User: What surface of the target, a PhnB-like domain-containing protein from Alcanivorax, does this 92-residue minibinder cover?

Target: MSEVRLNPYLNFPGNCRDAFDFYAGVLQAEISFLITMGESPMANEVPAESHHHICHVCLEGEGIVLMGSDCPPETYEKPQGTIINVQAETTERAEAIFAALSDGGEIRMPMEETFWAKRFGMCIDRFGVPWMLNCDKPMP

Starting binder: SSERESLTADKLNFLIGVLDWILKLVAKKYPEKKDKAEKIQDKLEEAGDIEDVDEMKKELLKIIDEIEEVVKDDKDYSDRIKSLKKKAKKVK

Computed backbone of the complex, before any changes:
């Protein structure tokens, strides 16, 4: 029985739905749960024009759990000093995910072989979220 | 897996919280329904204590049907409960 679970929780300035739709396609994962501000007690805490914003969303796939919400744009801070790591089983999968995540964003390190990985790359996606891709070398 | 069951329980409990909130709003708008709303809130609390996530989901769906009946003559609340029922059915 696990007493602790760990997953990323991402904040967005009003475009969380667009971001999670993007991640679902890239990661071949499913949005398993989504509640808007207007569907929740937050309806009393946010302006009417923000009722379509995301109160809570969960993305699930094989080995994948990612969660997120929107926050008031004036309180939003883009992620700094934190990078989401994706471990891919094949170089083909790693390249495909990296190309999709980096499209419309910024490549910080292009996908290349390193001393620890058959492929490694780092990018910031079009929503400002930093990612790294690892496809590990086989164990000796 | 224990992690998958925990995620399922988390989603169901989030929905229970939303439904409890709606019942408070219903009781405020329709005072004659307050006693029934409070009884359903008790059922929601008990459902949240069910350890088997399949049983929890099944009980929650039954409770949502009760809420739907209570609000059947209010279009806004009926639409909101129908939407939440769809979300509850999707939880795995």

Advisor: Its helices 1 and 4 lie across several target strands and a neighbouring helical stretch. All structures and binding outcomes here are computed, not measured. I label target residues as such; the others belong to the binder. Each candidate is compared with the working design, the best so far.

User: S2 grazes target M1 and S2, and L7 rests on target V65. Do S2→Q and L7→E strengthen binding?

Advisor: No, predicted binding gets weaker. Q2 has no lasting contact, and E7 sits against target E60, where the two negative charges probably repel.

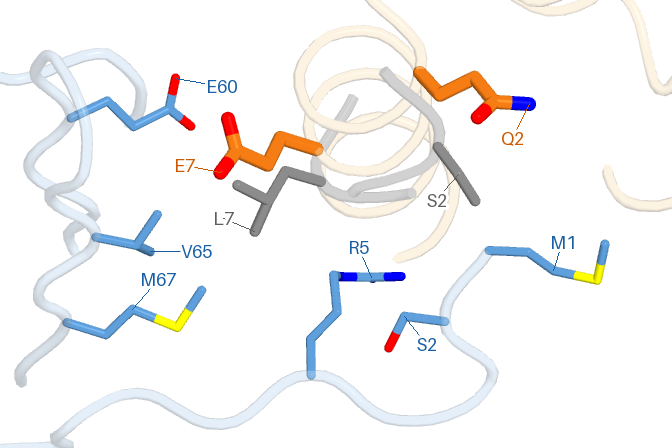
L7→E and S2→Q near target M1, S2, E60 and V65, with old side chains gray, new ones orange and target residues blue. Each close-up shows one of several predicted models, with close polar atoms joined by dashes; a bond that most other predictions lack is treated as absent in the text.

User: S83 hydrogen-bonds to target E39, and L84 brushes target I35. Is the binder worse after S83→F and L84→H?

Advisor: Yes, it is predicted to bind far worse, with no reliable placement on the target. Phenylalanine cannot supply serine's hydrogen bond, though either mutation could be responsible.

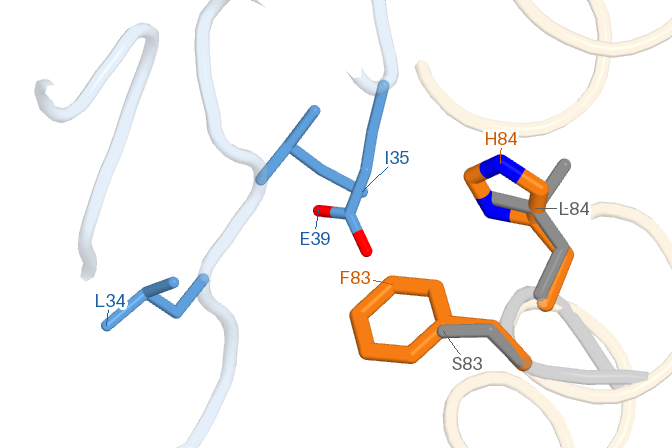
S83→F and L84→H overlaid on the earlier pose, near target I35 and E39.

User: S6 touches target R5, while K92 has no steady partner. With S6→A and K92→R, is binding stronger or weaker?

Advisor: Stronger, by prediction, so both enter the working design. A6 still meets target R5, R92 forms a salt bridge with target E30, and V91 gains contact with target F33. The added contacts may help, but neither mutation is tested alone.

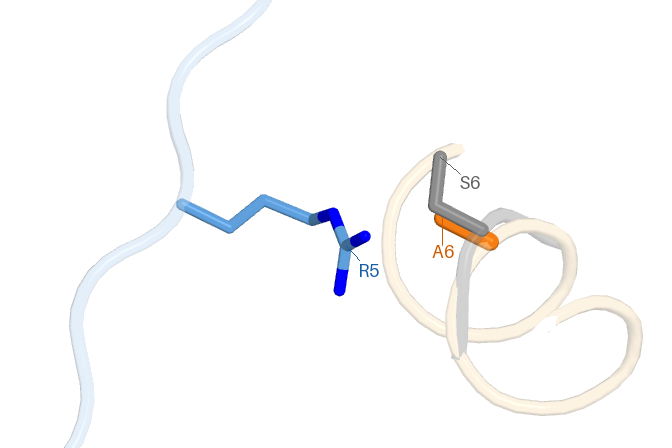
S6→A beside target R5.

User: L7 contacts target E60 and V65, W21 covers target S40 and P41, and L84 grazes target I35. Are L7→K, W21→Y and L84→R likely to strengthen binding?

Advisor: No, they are expected to weaken it greatly. The complex is too uncertain for contacts to explain why, though replacing two leucines with charged residues may disrupt packing.

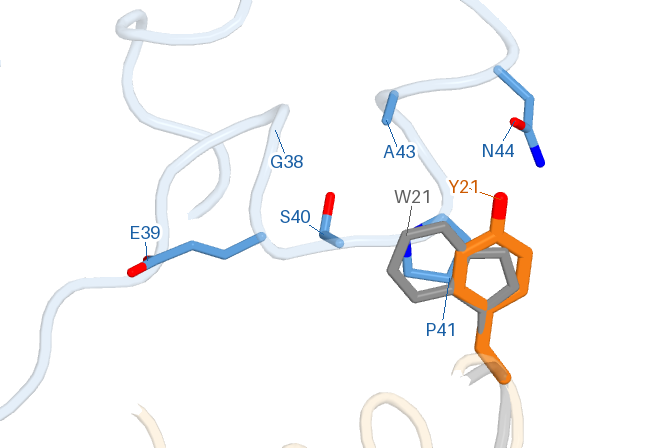
W21→Y overlaid on the earlier pose, near target S40 and P41.

User: F14 nestles against target F33, I35 and H56, and V18 skims target E39 and P41. Would F14→M with V18→R make a stronger or weaker candidate?

Advisor: Much weaker, the prediction suggests, and no dependable arrangement emerges. Losing the aromatic ring or crowding in a long arginine could spoil the fit.

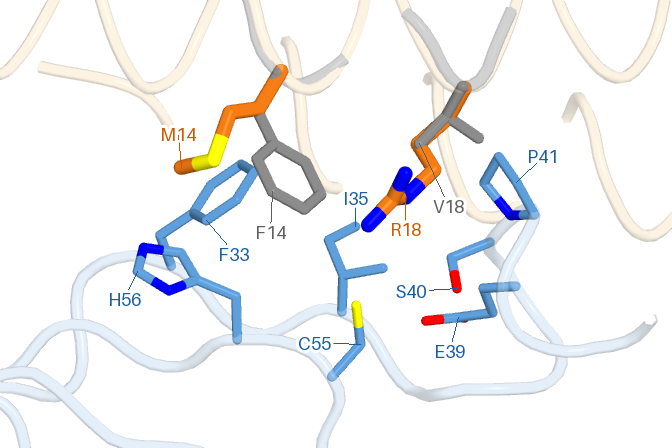
F14→M and V18→R overlaid on the earlier pose, near target F33, I35, P41 and H56.

User: K11 hydrogen-bonds to target S32 and pairs with target E60; both it and V91 touch target F33. Do K11→L and V91→W strengthen binding?

Advisor: No, modelled binding gets far weaker, and the binder's position is uncertain. Leucine cannot keep the salt bridge, a plausible cost, and tryptophan may be too bulky.

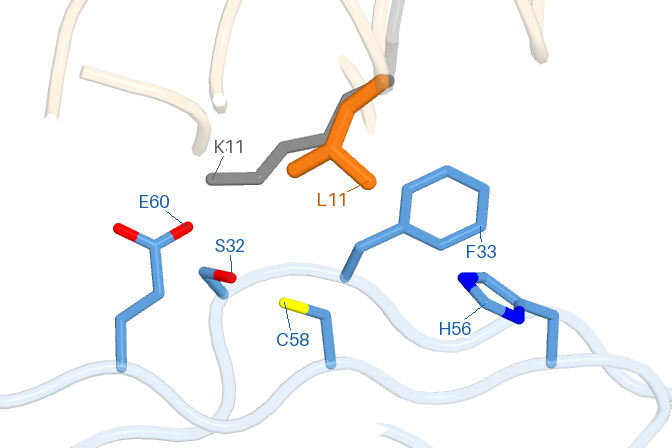
K11→L near target S32, F33 and E60.

User: V18 lightly touches target E39 and P41, and S83 bonds to that same glutamate. Is the binder worse after V18→E and S83→E?

Advisor: Yes, far worse in the prediction, which settles on no trustworthy complex. Both new carboxylates would lie near target E39, so repulsion is a likely cause.

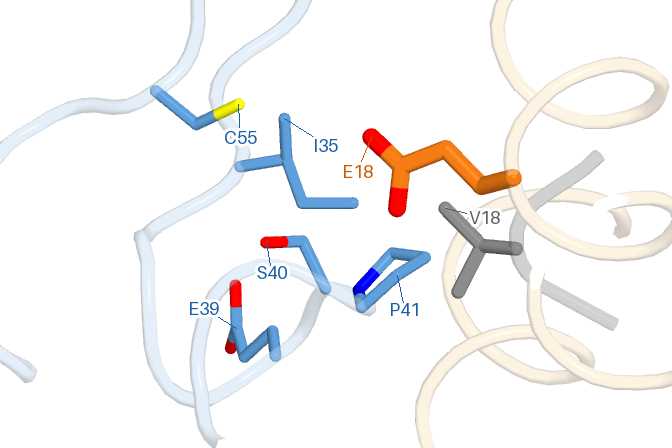
V18→E near target E39 and P41.

User: L7 lies against target E60 and V65, and K11 engages target S32, F33 and E60. Which word fits L7→R with K11→L: stronger or weaker?

Advisor: Weaker, by a large predicted margin. R7 keeps leucine's partners, reaches target M67 and takes over the salt bridge to target E60. L11 retains only target F33, and F14 loses target H56. A bridge from position 7 apparently cannot make up for these changes.

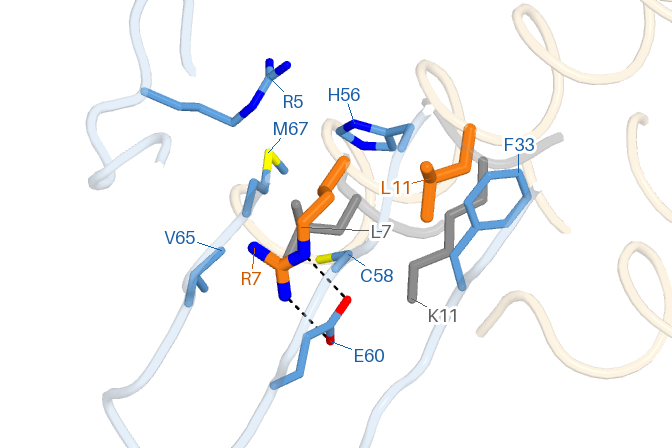
L7→R and K11→L near target F33, E60, V65 and M67.

User: E3 grazes target V65, A6 meets target R5, and W21 covers target S40 and P41. Are E3→Y, A6→P and W21→Q likely to strengthen binding?

Advisor: Yes, that is the prediction, and all three carry forward. Y3 has no stable contact, P6 stays on target R5, and Q21 keeps target P41, which V18, I22 and L25 now also press against. Removing the bulky tryptophan may let helix 1 settle around that proline, though the other mutations could contribute.

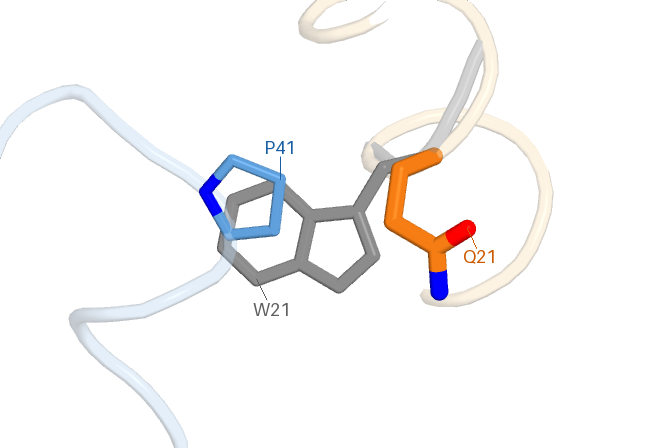
W21→Q beside target P41, with the old binder overlaid on the new pose.

User: D10 forms a salt bridge with target R5, and S83 hydrogen-bonds to target E39. Would D10→R with S83→G be stronger or weaker?

Advisor: Much weaker, as modelled. R10 instead hydrogen-bonds to target H56 and touches target M67, while G83 has no steady partner. V18, Y77 and R80 also lose contacts. Giving up a polar anchor on each helix probably outweighs the gains.

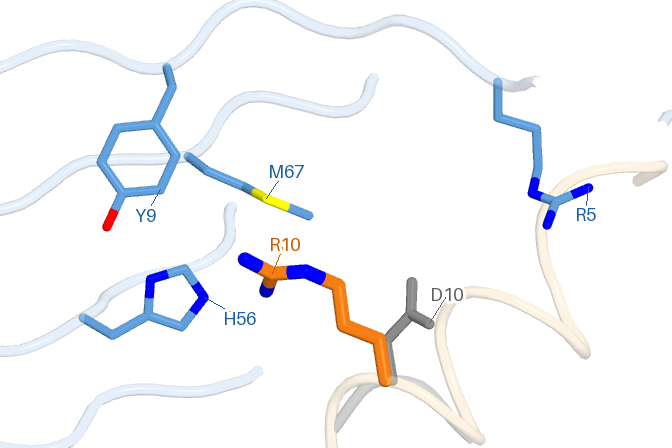
D10→R near target R5, H56 and M67.

User: P6 rests on target R5, and Q21 on target P41. Do P6→A and Q21→G strengthen binding?

Advisor: Yes, predicted binding strengthens, and both join the working design. A6 keeps target R5, G21 only skims target P41, and Y3 now leans on target V65. Alanine may suit the helix better than proline, or a small residue 21 may leave its neighbours room; this candidate cannot separate the two.

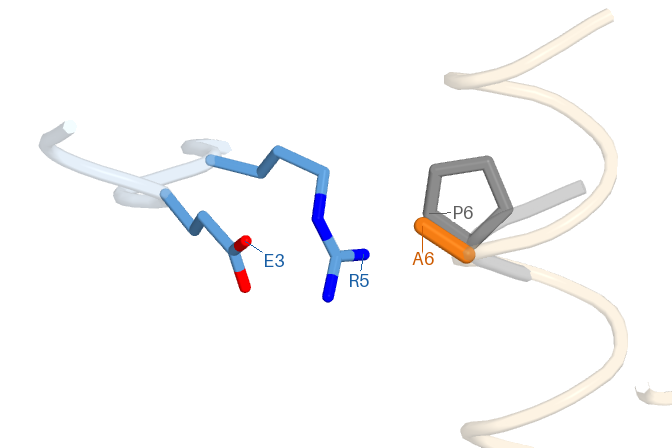
P6→A near target E3 and R5.

User: K11 touches target F33 and pairs with target E60, and Y77 hydrogen-bonds to target N44. Is the binder worse after K11→A and Y77→F?

Advisor: Yes, its computed binding is far worse. A11 keeps only target F33, L15 loses that ring, and F77 makes no lasting contact. The missing charge and hydroxyl may both matter.

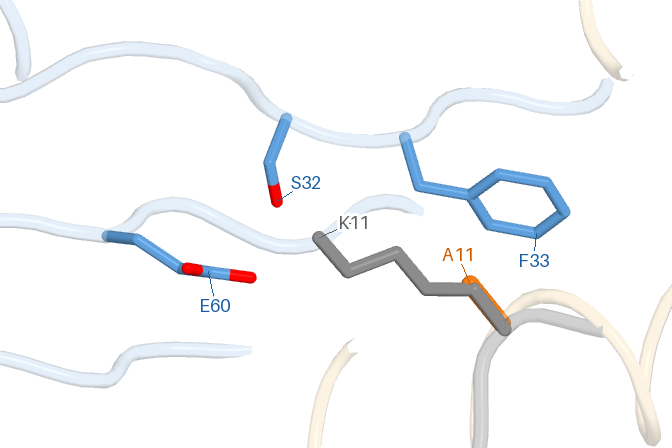
K11→A near target F33 and E60.

User: F14 sits against target F33, I35 and H56. R80 touches target E39 and hydrogen-bonds to target N44 and the backbone of target S40. Stronger or weaker with F14→T and R80→W?

Advisor: Far weaker, by prediction. T14 reaches only target F33, while W80 lies on target E39 and S40, bonding to the glutamate's backbone. I22 and L25 leave target P41, and S83 loses its hydrogen bond. Both helices seem to fit less well.

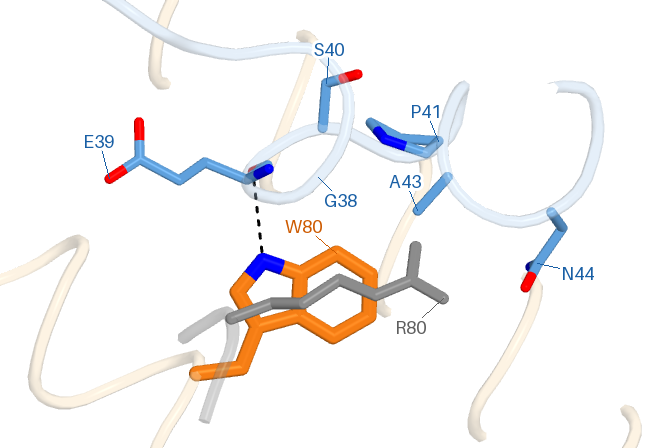
R80→W near target E39, S40 and N44.

User: K11 contacts target F33 and E60, and L84 now rests on target E39. Are K11→V and L84→N likely to strengthen binding?

Advisor: No, a large weakening is expected. N84 bonds to the backbone of target E39, and V11 keeps target F33 without the salt bridge. Nearby packing shifts, with F14 losing target I35. The absent lysine is again a plausible cause.

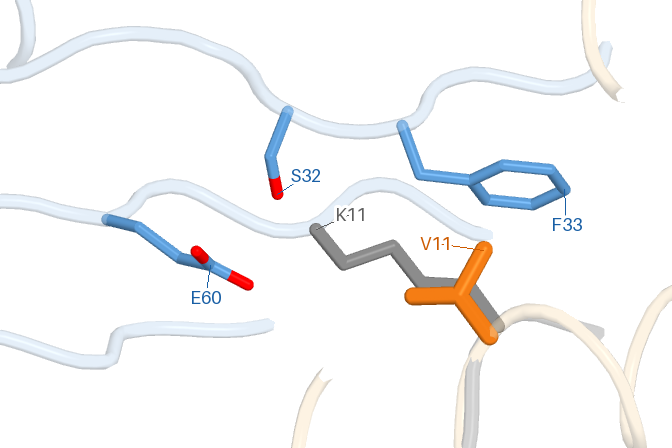
K11→V near target F33 and E60.

User: F14 contacts target F33, I35 and H56, and S83 bonds to target E39. Would F14→Q with S83→R make a stronger or weaker candidate?

Advisor: Much weaker, it seems from the prediction, with no convincing bound arrangement. Glutamine probably covers the nonpolar patch poorly, and arginine may be too long for serine's place despite its complementary charge.

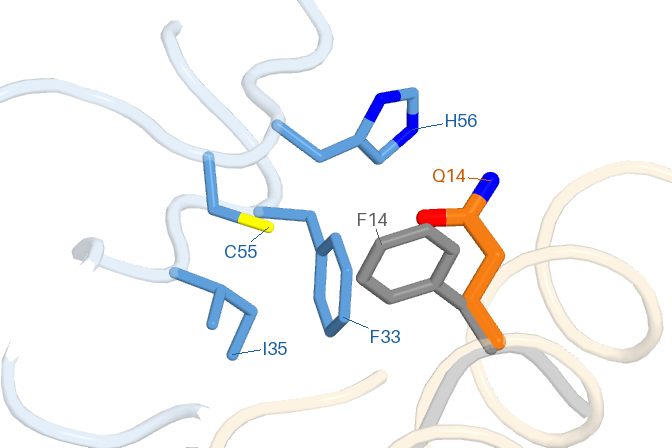
F14→Q overlaid on the earlier pose, near target F33, I35 and H56.

User: K11 and F14 share target F33, with the lysine also reaching target E60 and the ring target I35 and H56. Do K11→G and F14→A strengthen binding?

Advisor: No, computed binding gets far weaker, and the binder cannot be placed reliably. Removing both the charge and the ring probably leaves helix 1 little grip on the strands.

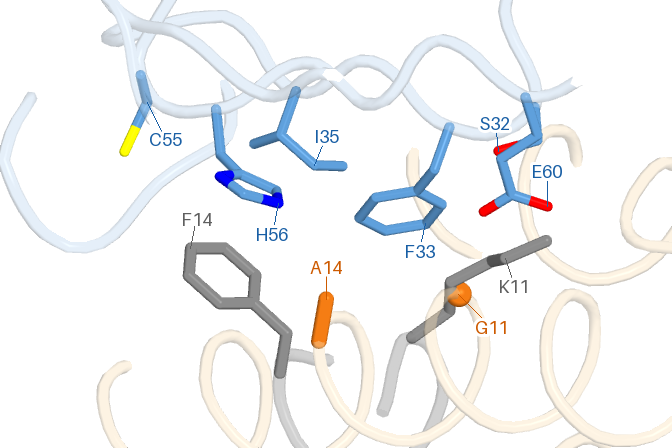
K11→G and F14→A near target F33, I35, H56 and E60.

User: Which design comes out best overall?

Advisor: The one carrying E3→Y, S6→A, W21→G and K92→R, which is predicted to bind far better than the start, with a confidently modelled interface.

Its sequence: SSYREALTADKLNFLIGVLDGILKLVAKKYPEKKDKAEKIQDKLEEAGDIEDVDEMKKELLKIIDEIEEVVKDDKDYSDRIKSLKKKAKKVR

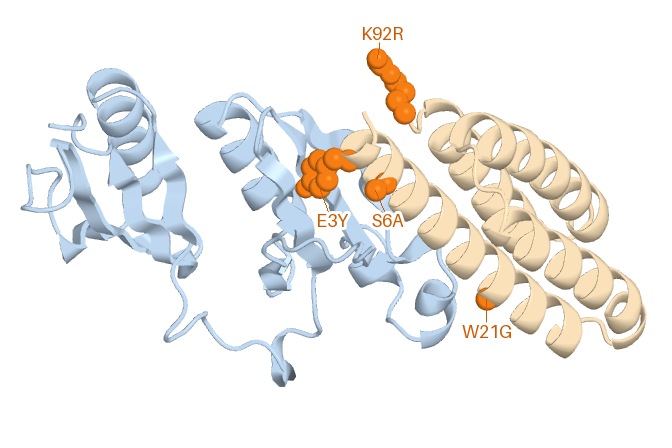
The whole final complex, with the target pale blue, the binder pale orange and side chains that differ from the start as orange spheres.

User: What does this target want from a binder?

Advisor: Along the strands, the predictions favor aromatic F14 against target F33, I35 and H56, nonpolar L7 on target V65, and two charge pairs: D10 with target R5, and K11 with target E60. Around target P41, they favor nonpolar V18, I22 and L25, with little bulk at position 21. On helix 4, they favor hydrogen-bond donors: small S83 and positive K87 for target E39, and Y77 and R80 for target N44.

They disfavor acidic side chains beside target E39 or E60, and every candidate replacing K11, F14 or S83 fares much worse. Since the mutations always come in groups, each position's share remains an inference.